Researcher: The target is a DUF397 domain-containing protein from Nocardia, possibly just one domain of it. Its site is mostly helical, with some strand and loop alongside. The binder is an 83-residue minibinder.

Target sequence: MTPTIRPRWTISSHSGGNGGECVEVDLVSDPVRIRDTKFQRNPRNKGKAQPQIAVPANLWPEVCNLAVSMVSRQVSDALSVTIHPDGSATFSGRQATLFYTPAEMDAFAKGVVDGEFDLS

Starting binder: NLLNRHFSGGFTEEDAERLAERILEENPEYREFPPELLPLLKGYSKRYRELYQAGDYAGARKVFERIIKKALQHLEMLHARAQ

Modelled complex:
Amino acid sequence: MTPTIRPRWTISSHSGGNGGECVEVDLVSDPVRIRDTKFQRNPRNKGKAQPQIAVPANLWPEVCNLAVSMVSRQVSDALSVTIHPDGSATFSGRQATLFYTPAEMDAFAKGVVDGEFDLS
Amino acid sequence: NLLNRHFSGGFTEEDAERLAERILEENPEYREFPPELLPLLKGYSKRYRELYQAGDYAGARKVFERIIKKALQHLEMLHARAQ
């Protein structure tokens, strides 16, 4: 019997040693889901549902490429990527808005280029 | 043949510019040069140089092999959306 595929959260191997400042991506689900590890590190967020952005699988490669190219785009009516002048980014979805620091975006982009976030 | 190149001393931003021009010359079906193509190639070239400088030559080679594929896929995606 083949193993059942389960949702799981991938972070870039280039993330800092604390593991708490990362773009987290569920690549096994459709839609792809993005969340922010910083949310759970704030004790005021204990017990709160962690915000997520859903990215249709057919749009995920574009989101990845925008992170590598550092170009802002309204990807769809429900999804935008805004790259800020300092290299940080805001990802806006229908149900959540997530902010990533320049270091988080750099680590994510390196992971993208290395193939760590490719859909299978 | 560009896929077989191993850039001694790095894959510079000028190399990324030449690569973008070559891709468009070899793929004339893409009528418009998208503003993110060159920055995308430059992002890959930066990663190539980082891996090369760290001595991860196999990783650098993999990044180079991916750059053409990803650039063409990105162009196809943007072209289809503009229809």

How do they meet?

Modeller: The binder's second and third helices face a nonpolar patch formed by the target's V68, V112 and V113. Around it lie the target's polar N65 and S69, acidic E62, D106, D114 and D118, and basic R73 and K110. Every structure here is computed, and any effect on binding is a prediction, not a measurement. Each round edits the incumbent, the best design so far, and is compared with it.

Researcher: What does R81->I do, in the binder's third helix?

Modeller: Predicted binding is reduced. Arginine forms a salt bridge with the target's E62, despite lying near the target's positive R73, while isoleucine makes no lasting contact. The binder's K70 also trades its bridge to target D118 for a hydrogen bond to target N65, which the binder's H74 releases. The lost charge pairs probably matter.

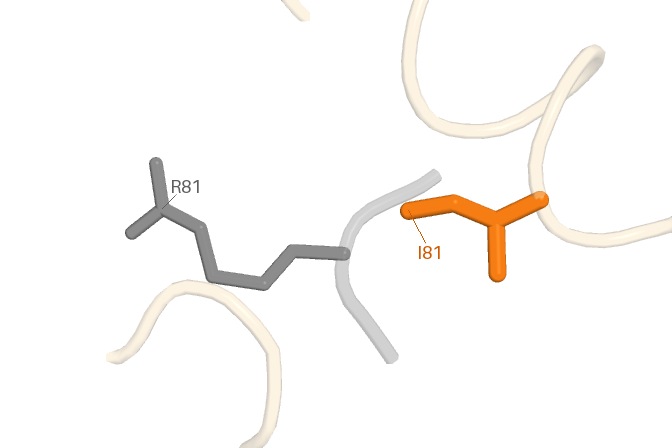
R81->I, with the old binder laid onto the new pose, old side chain gray and new orange; target residues, blue in the close-ups, are too distant to appear here. In every panel, a dashed line is a polar contact in that particular model; the discussion ignores those that don't recur across predictions.

Researcher: And P39->G, in the second helix?

Modeller: Predicted binding is essentially unchanged. Proline rests against the target's S69, whereas glycine only grazes V68 and S69. That contact seems to contribute little, and P39 stays.

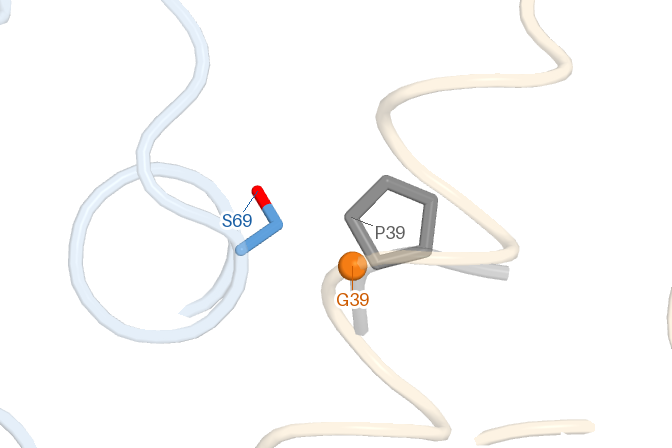
P39->G beside the target's S69.

Researcher: What about E36->Y, in the same helix?

Modeller: It scores level with the incumbent. Glutamate touches the target's V71 and forms a salt bridge with R73. Tyrosine lies against the target's L66, V71 and R73 and hydrogen-bonds to R73, so broader contact may offset the lost charge. The edit is not kept.

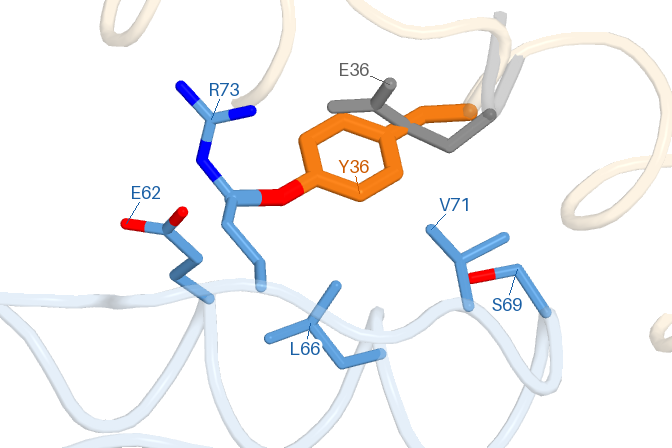
E36->Y with the target's E62, L66, S69, V71 and R73.

Researcher: How does R66->H fare, in the third helix?

Modeller: It scores below the incumbent. Arginine hydrogen-bonds to the backbone of the target's V112 and V113 and pairs with D118. Histidine, shorter and mostly neutral, only leans on V113, and the binder docks differently. Arginine's reach and charge likely help fix the orientation.

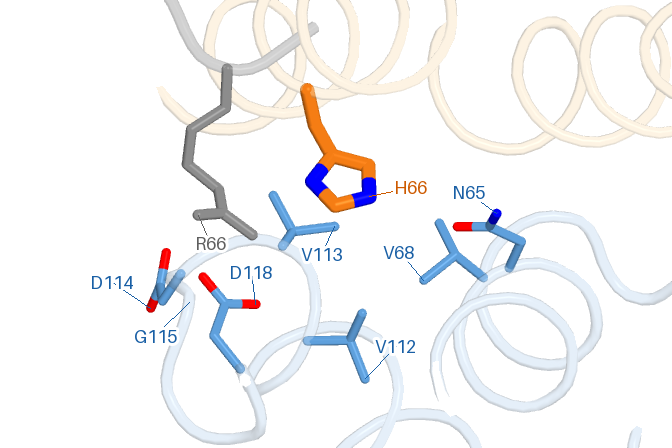
R66->H with target residues including V112, V113 and D118.

Researcher: Take E36->I, Y44->A and E50->T in the second helix, with L78->M in the third.

Modeller: Together they reduce predicted binding. The binder's I36 touches the target's R73 but cannot form a salt bridge. Its Y44 covers the target's V68 and V113, whereas alanine merely brushes S69. Binder positions 50 and 78 are marginal before and after. The binder shifts, its L40 leaving target V68 and its R47 leaving target V113. Losing the aromatic ring is a plausible cause, but no edit is isolated.

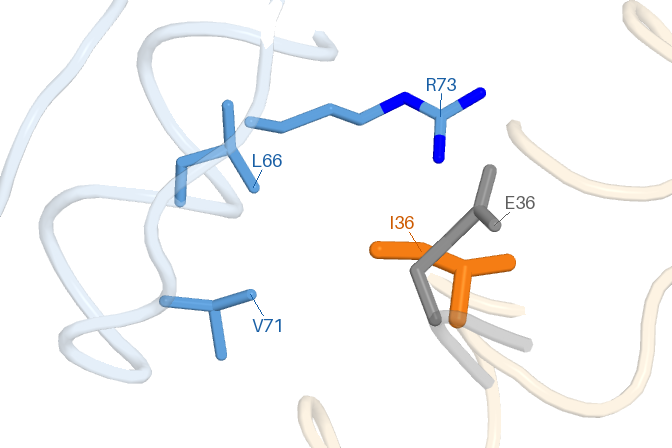
E36->I with the target's L66, V71 and R73, the old binder laid onto the new pose.

Researcher: What happens with R5->M, in a loop near the binder's N-terminus?

Modeller: Predicted binding is improved, and this becomes the incumbent. Neither side chain holds a contact with the target, and the binder's H74 even loses its packing against target N65. The contacts don't explain the gain.

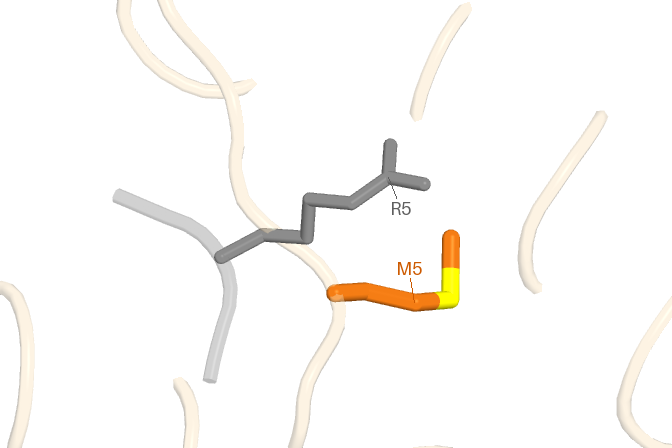
R5->M, the old binder laid onto the new pose, with no target residue near enough to draw.

Researcher: Now E36->D, P39->A and L51->K in the second helix, with K70->Q in the third?

Modeller: The set scores above the incumbent, and all four carry forward. The binder's D36 keeps the bridge to target R73 but lets go of V71, and its A39 only skims target S69 and V71. Where leucine makes no lasting contact, the binder's K51 bridges to target D114. Its Q70 hydrogen-bonds to target N65, replacing lysine's bridge to D118.

Meanwhile, the binder's R47 switches from target D114 to D106, coming near the like-charged K110. The binder's L40 gains target S69, and its R66 loses the backbone bond to target V113. Engaging both D106 and D114 may help, though no single edit can take the credit.

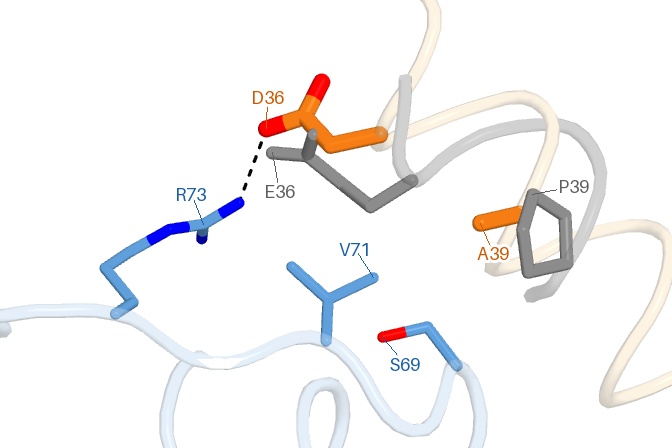
E36->D and P39->A with the target's S69, V71 and R73.

Researcher: What does L40->I do, in the second helix?

Modeller: Predicted binding is sharply reduced. Leucine nestles against the target's N65, V68 and S69, and isoleucine loses V68. The binder's Y44 and Q70 gain contacts with target N65, while its R47 slips off target K110. Isoleucine branches closer to the backbone, which suggests that shape matters here as well as hydrophobicity.

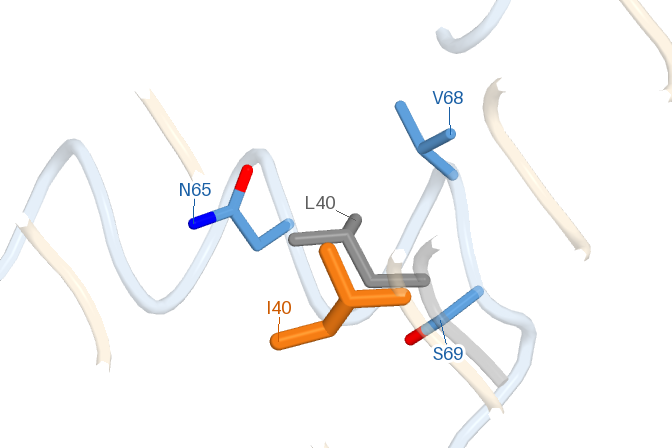
L40->I with the target's N65, V68 and S69.

Researcher: And L40->W, Y44->L and R47->V in the second helix, plus V63->N in the third?

Modeller: This scores far below the incumbent. No reliable docking emerges, so the new contacts are unknown. In the incumbent, these binder residues together cover the target's V68 and V113, with R47 also bridging to D106. Reshaping that whole surface probably spoils the fit, but the blame cannot be divided.

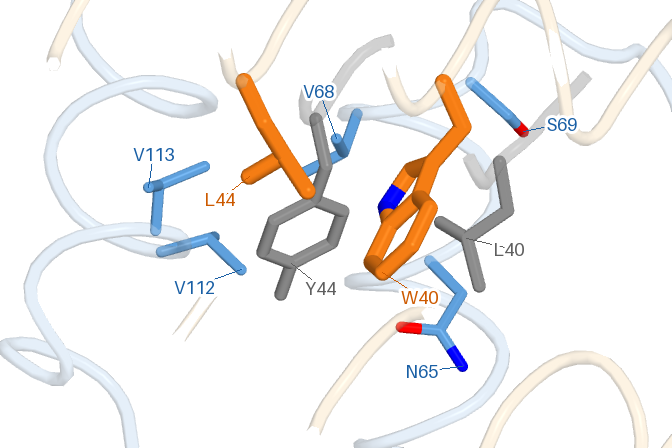
L40->W and Y44->L with the target's N65, V68, S69, V112 and V113.

Researcher: How about Y44->K, R47->Y, V63->I and Q70->D, across the same two helices?

Modeller: Predicted binding is greatly reduced, and the binder's placement is uncertain. The set puts a charge where tyrosine meets the target's valines, removes the arginine that pairs with target D106, and makes a partner of target N65 acidic. It also enlarges a light contact with target V113. Any of these could contribute.

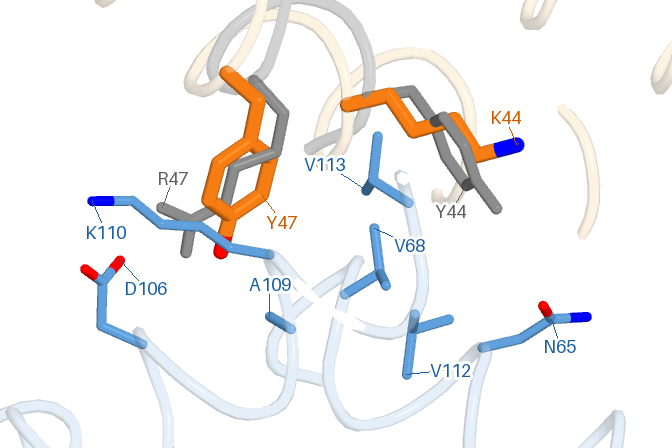
R47->Y and Y44->K with target residues including V68, D106, K110 and V113.

Researcher: What does L40->F give?

Modeller: Predicted binding is reduced, though less than with isoleucine. Phenylalanine keeps only the target's N65, losing V68 and S69. Again the binder's Y44 gains a hydrogen bond to target N65 and its R47 leaves target K110. Both single replacements lose V68, so leucine's fit against that valine seems important.

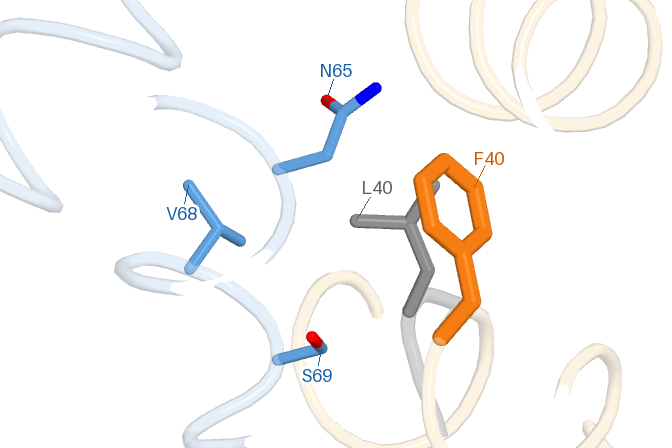
L40->F with the target's N65, V68 and S69.

Researcher: And Y44->N by itself?

Modeller: The design falls far below the incumbent, with no dependable binding arrangement. Tyrosine's ring spans the target's V68 and V113, and a small polar amide is presumably a poor cover for them. This edit alone is enough to upset the predicted interface.

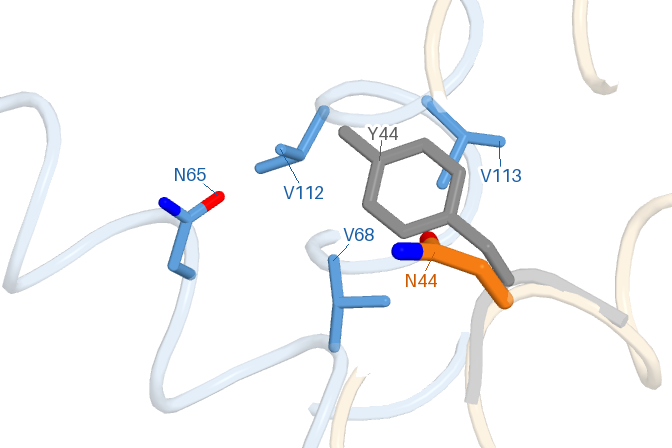
Y44->N laid onto the earlier design's pose, with the target's N65, V68, V112 and V113.

Researcher: Consider A39->S, K46->M and R47->E in the second helix, with R66->Y in the third.

Modeller: Predicted binding is heavily reduced, and the binder settles elsewhere. Its S39 hydrogen-bonds to target H84, its M46 touches target T97 and F99, its E47 touches F99, and its Y66 hydrogen-bonds to target D86. The replaced alanine and lysine have only faint contacts, but the arginines pair with the target's D106 and D118. Losing them plausibly releases the binder from this acidic region, although the edits are not separated.

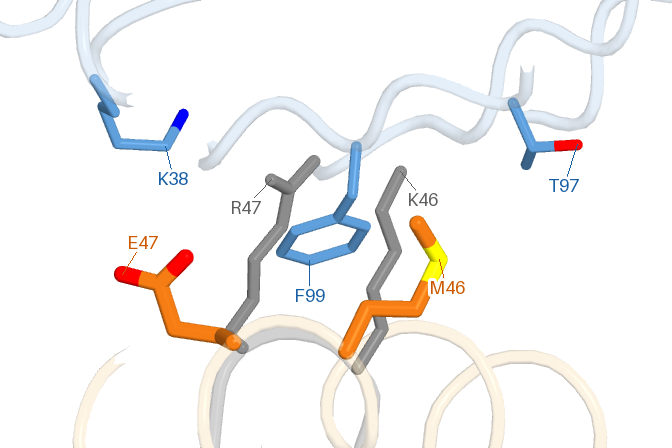
R47->E and K46->M with the target's K38, T97 and F99, the old binder laid onto the new pose.

Researcher: What about P34->R, early in the second helix?

Modeller: It improves predicted binding and joins the incumbent. Neither proline nor arginine keeps in contact with the target. Elsewhere, the binder's R66 regains its backbone bond to target V113 and touches D114, and the binder's H74 gains a hydrogen bond to target N65. The benefit may be indirect, perhaps through how the helices sit.

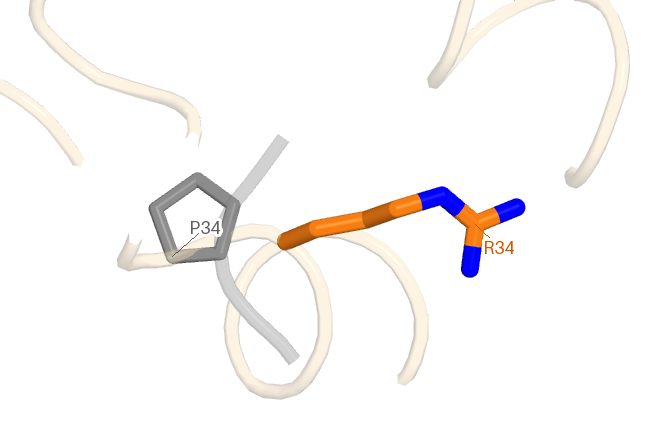
P34->R, with no target residue near enough to draw.

Researcher: How does Y44->D compare?

Modeller: It scores far below the incumbent, and the binder finds no convincing placement. Aspartate is short and charged, ill suited to replacing a ring against the target's V68 and V113. Together with the asparagine result, this points to a need for a large nonpolar surface there.

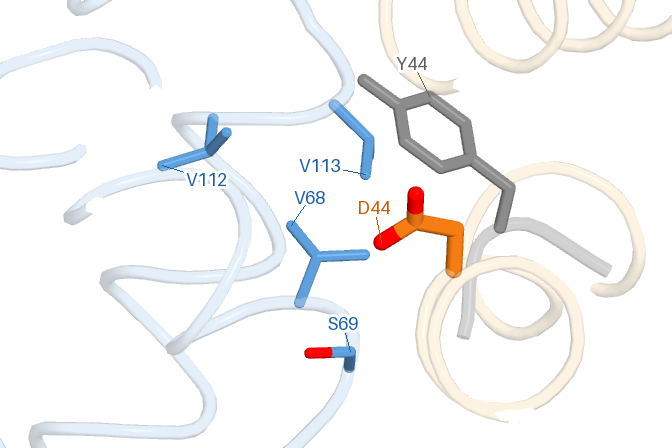
Y44->D laid onto the earlier design's pose, with the target's V68, S69, V112 and V113.

Researcher: And M77->L, in the third helix?

Modeller: Predicted binding is about the same. Both side chains lie against the target's E62, so either apparently supplies enough surface. Methionine stays.

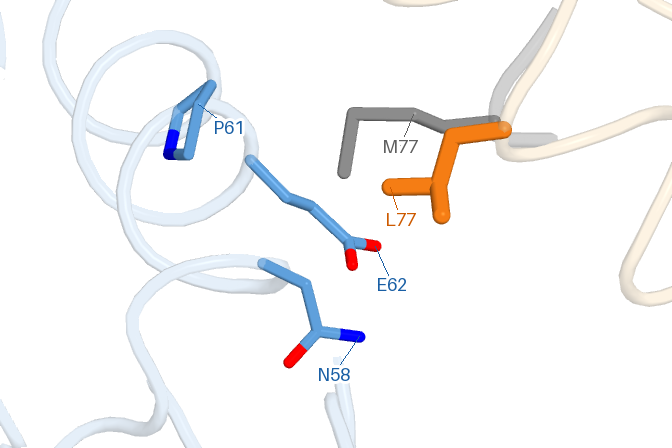
M77->L with the target's N58, P61 and E62.

Researcher: What does H74->Y do, a turn earlier?

Modeller: It leaves predicted binding effectively unchanged and is not adopted. Histidine touches and hydrogen-bonds to the target's N65. Tyrosine lies against target E62 and N65 and hydrogen-bonds to R73 instead. The binder's L40 swaps packing for a backbone bond with target S69, and its V63 leaves target V113. Gains and losses seem to cancel.

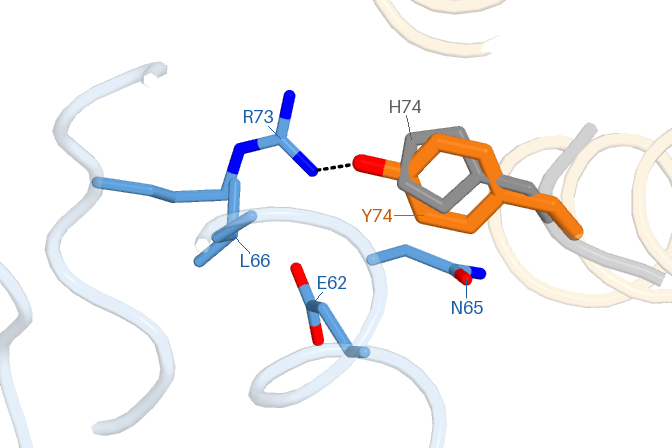
H74->Y with the target's E62, N65, L66 and R73.

Researcher: And L78->I, in that helix too?

Modeller: The score is on a par with the incumbent's. Leucine grazes the target's E62 and R73, while isoleucine sits more firmly against R73. That edge contact seems to add little, so leucine remains.

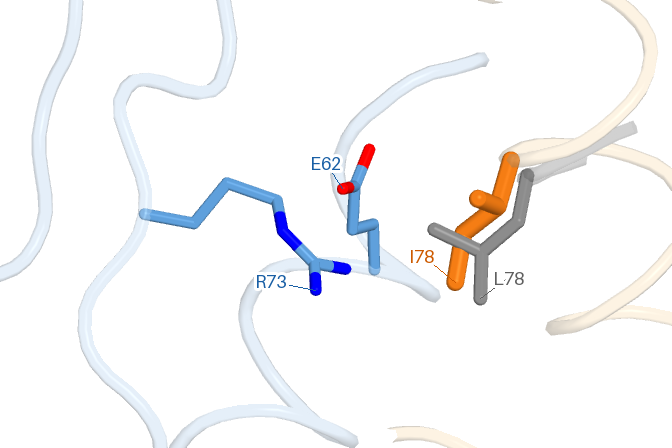
L78->I with the target's E62 and R73.

Researcher: Which design comes out best overall?

Modeller: The one carrying R5->M, P34->R, E36->D, P39->A, L51->K and K70->Q. It scores far above the start, and its interface is predicted with confidence.

Final binder: NLLNMHFSGGFTEEDAERLAERILEENPEYREFRPDLLALLKGYSKRYREKYQAGDYAGARKVFERIIKQALQHLEMLHARAQ

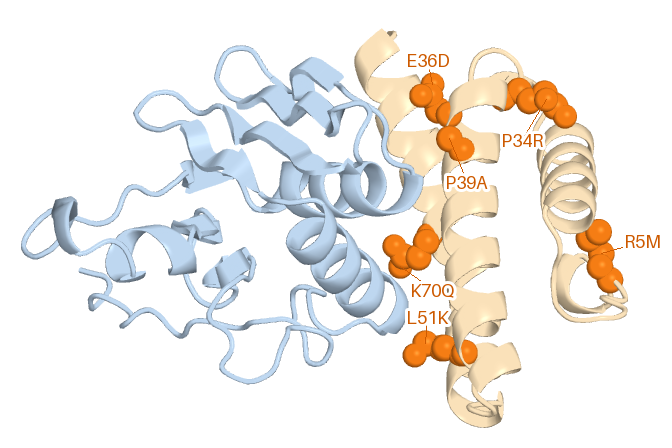
The whole final complex, target pale blue and binder pale orange, with side chains that differ from the start as orange spheres.

Researcher: So what does this target want from a binder?

Modeller: The predictions favor a closely fitted nonpolar center: leucine at binder position 40 against target N65, V68 and S69, and tyrosine at 44 across target V68 and V113. Around it they favor long, positive side chains. The binder's R66 reaches target D118 and the backbone of V112 and V113, and its R81 pairs with target E62. Binder R47 and K51 meet target D106 and D114, though neither is tested alone.

The edges are more forgiving. Facing target R73, binder position 36 takes an acid or tyrosine, and positions 39, 74, 77 and 78 tolerate the single swaps tried. The predictions argue against isoleucine or phenylalanine at binder position 40, small polar or acidic residues at 44, and giving up the arginines at 66 and 81.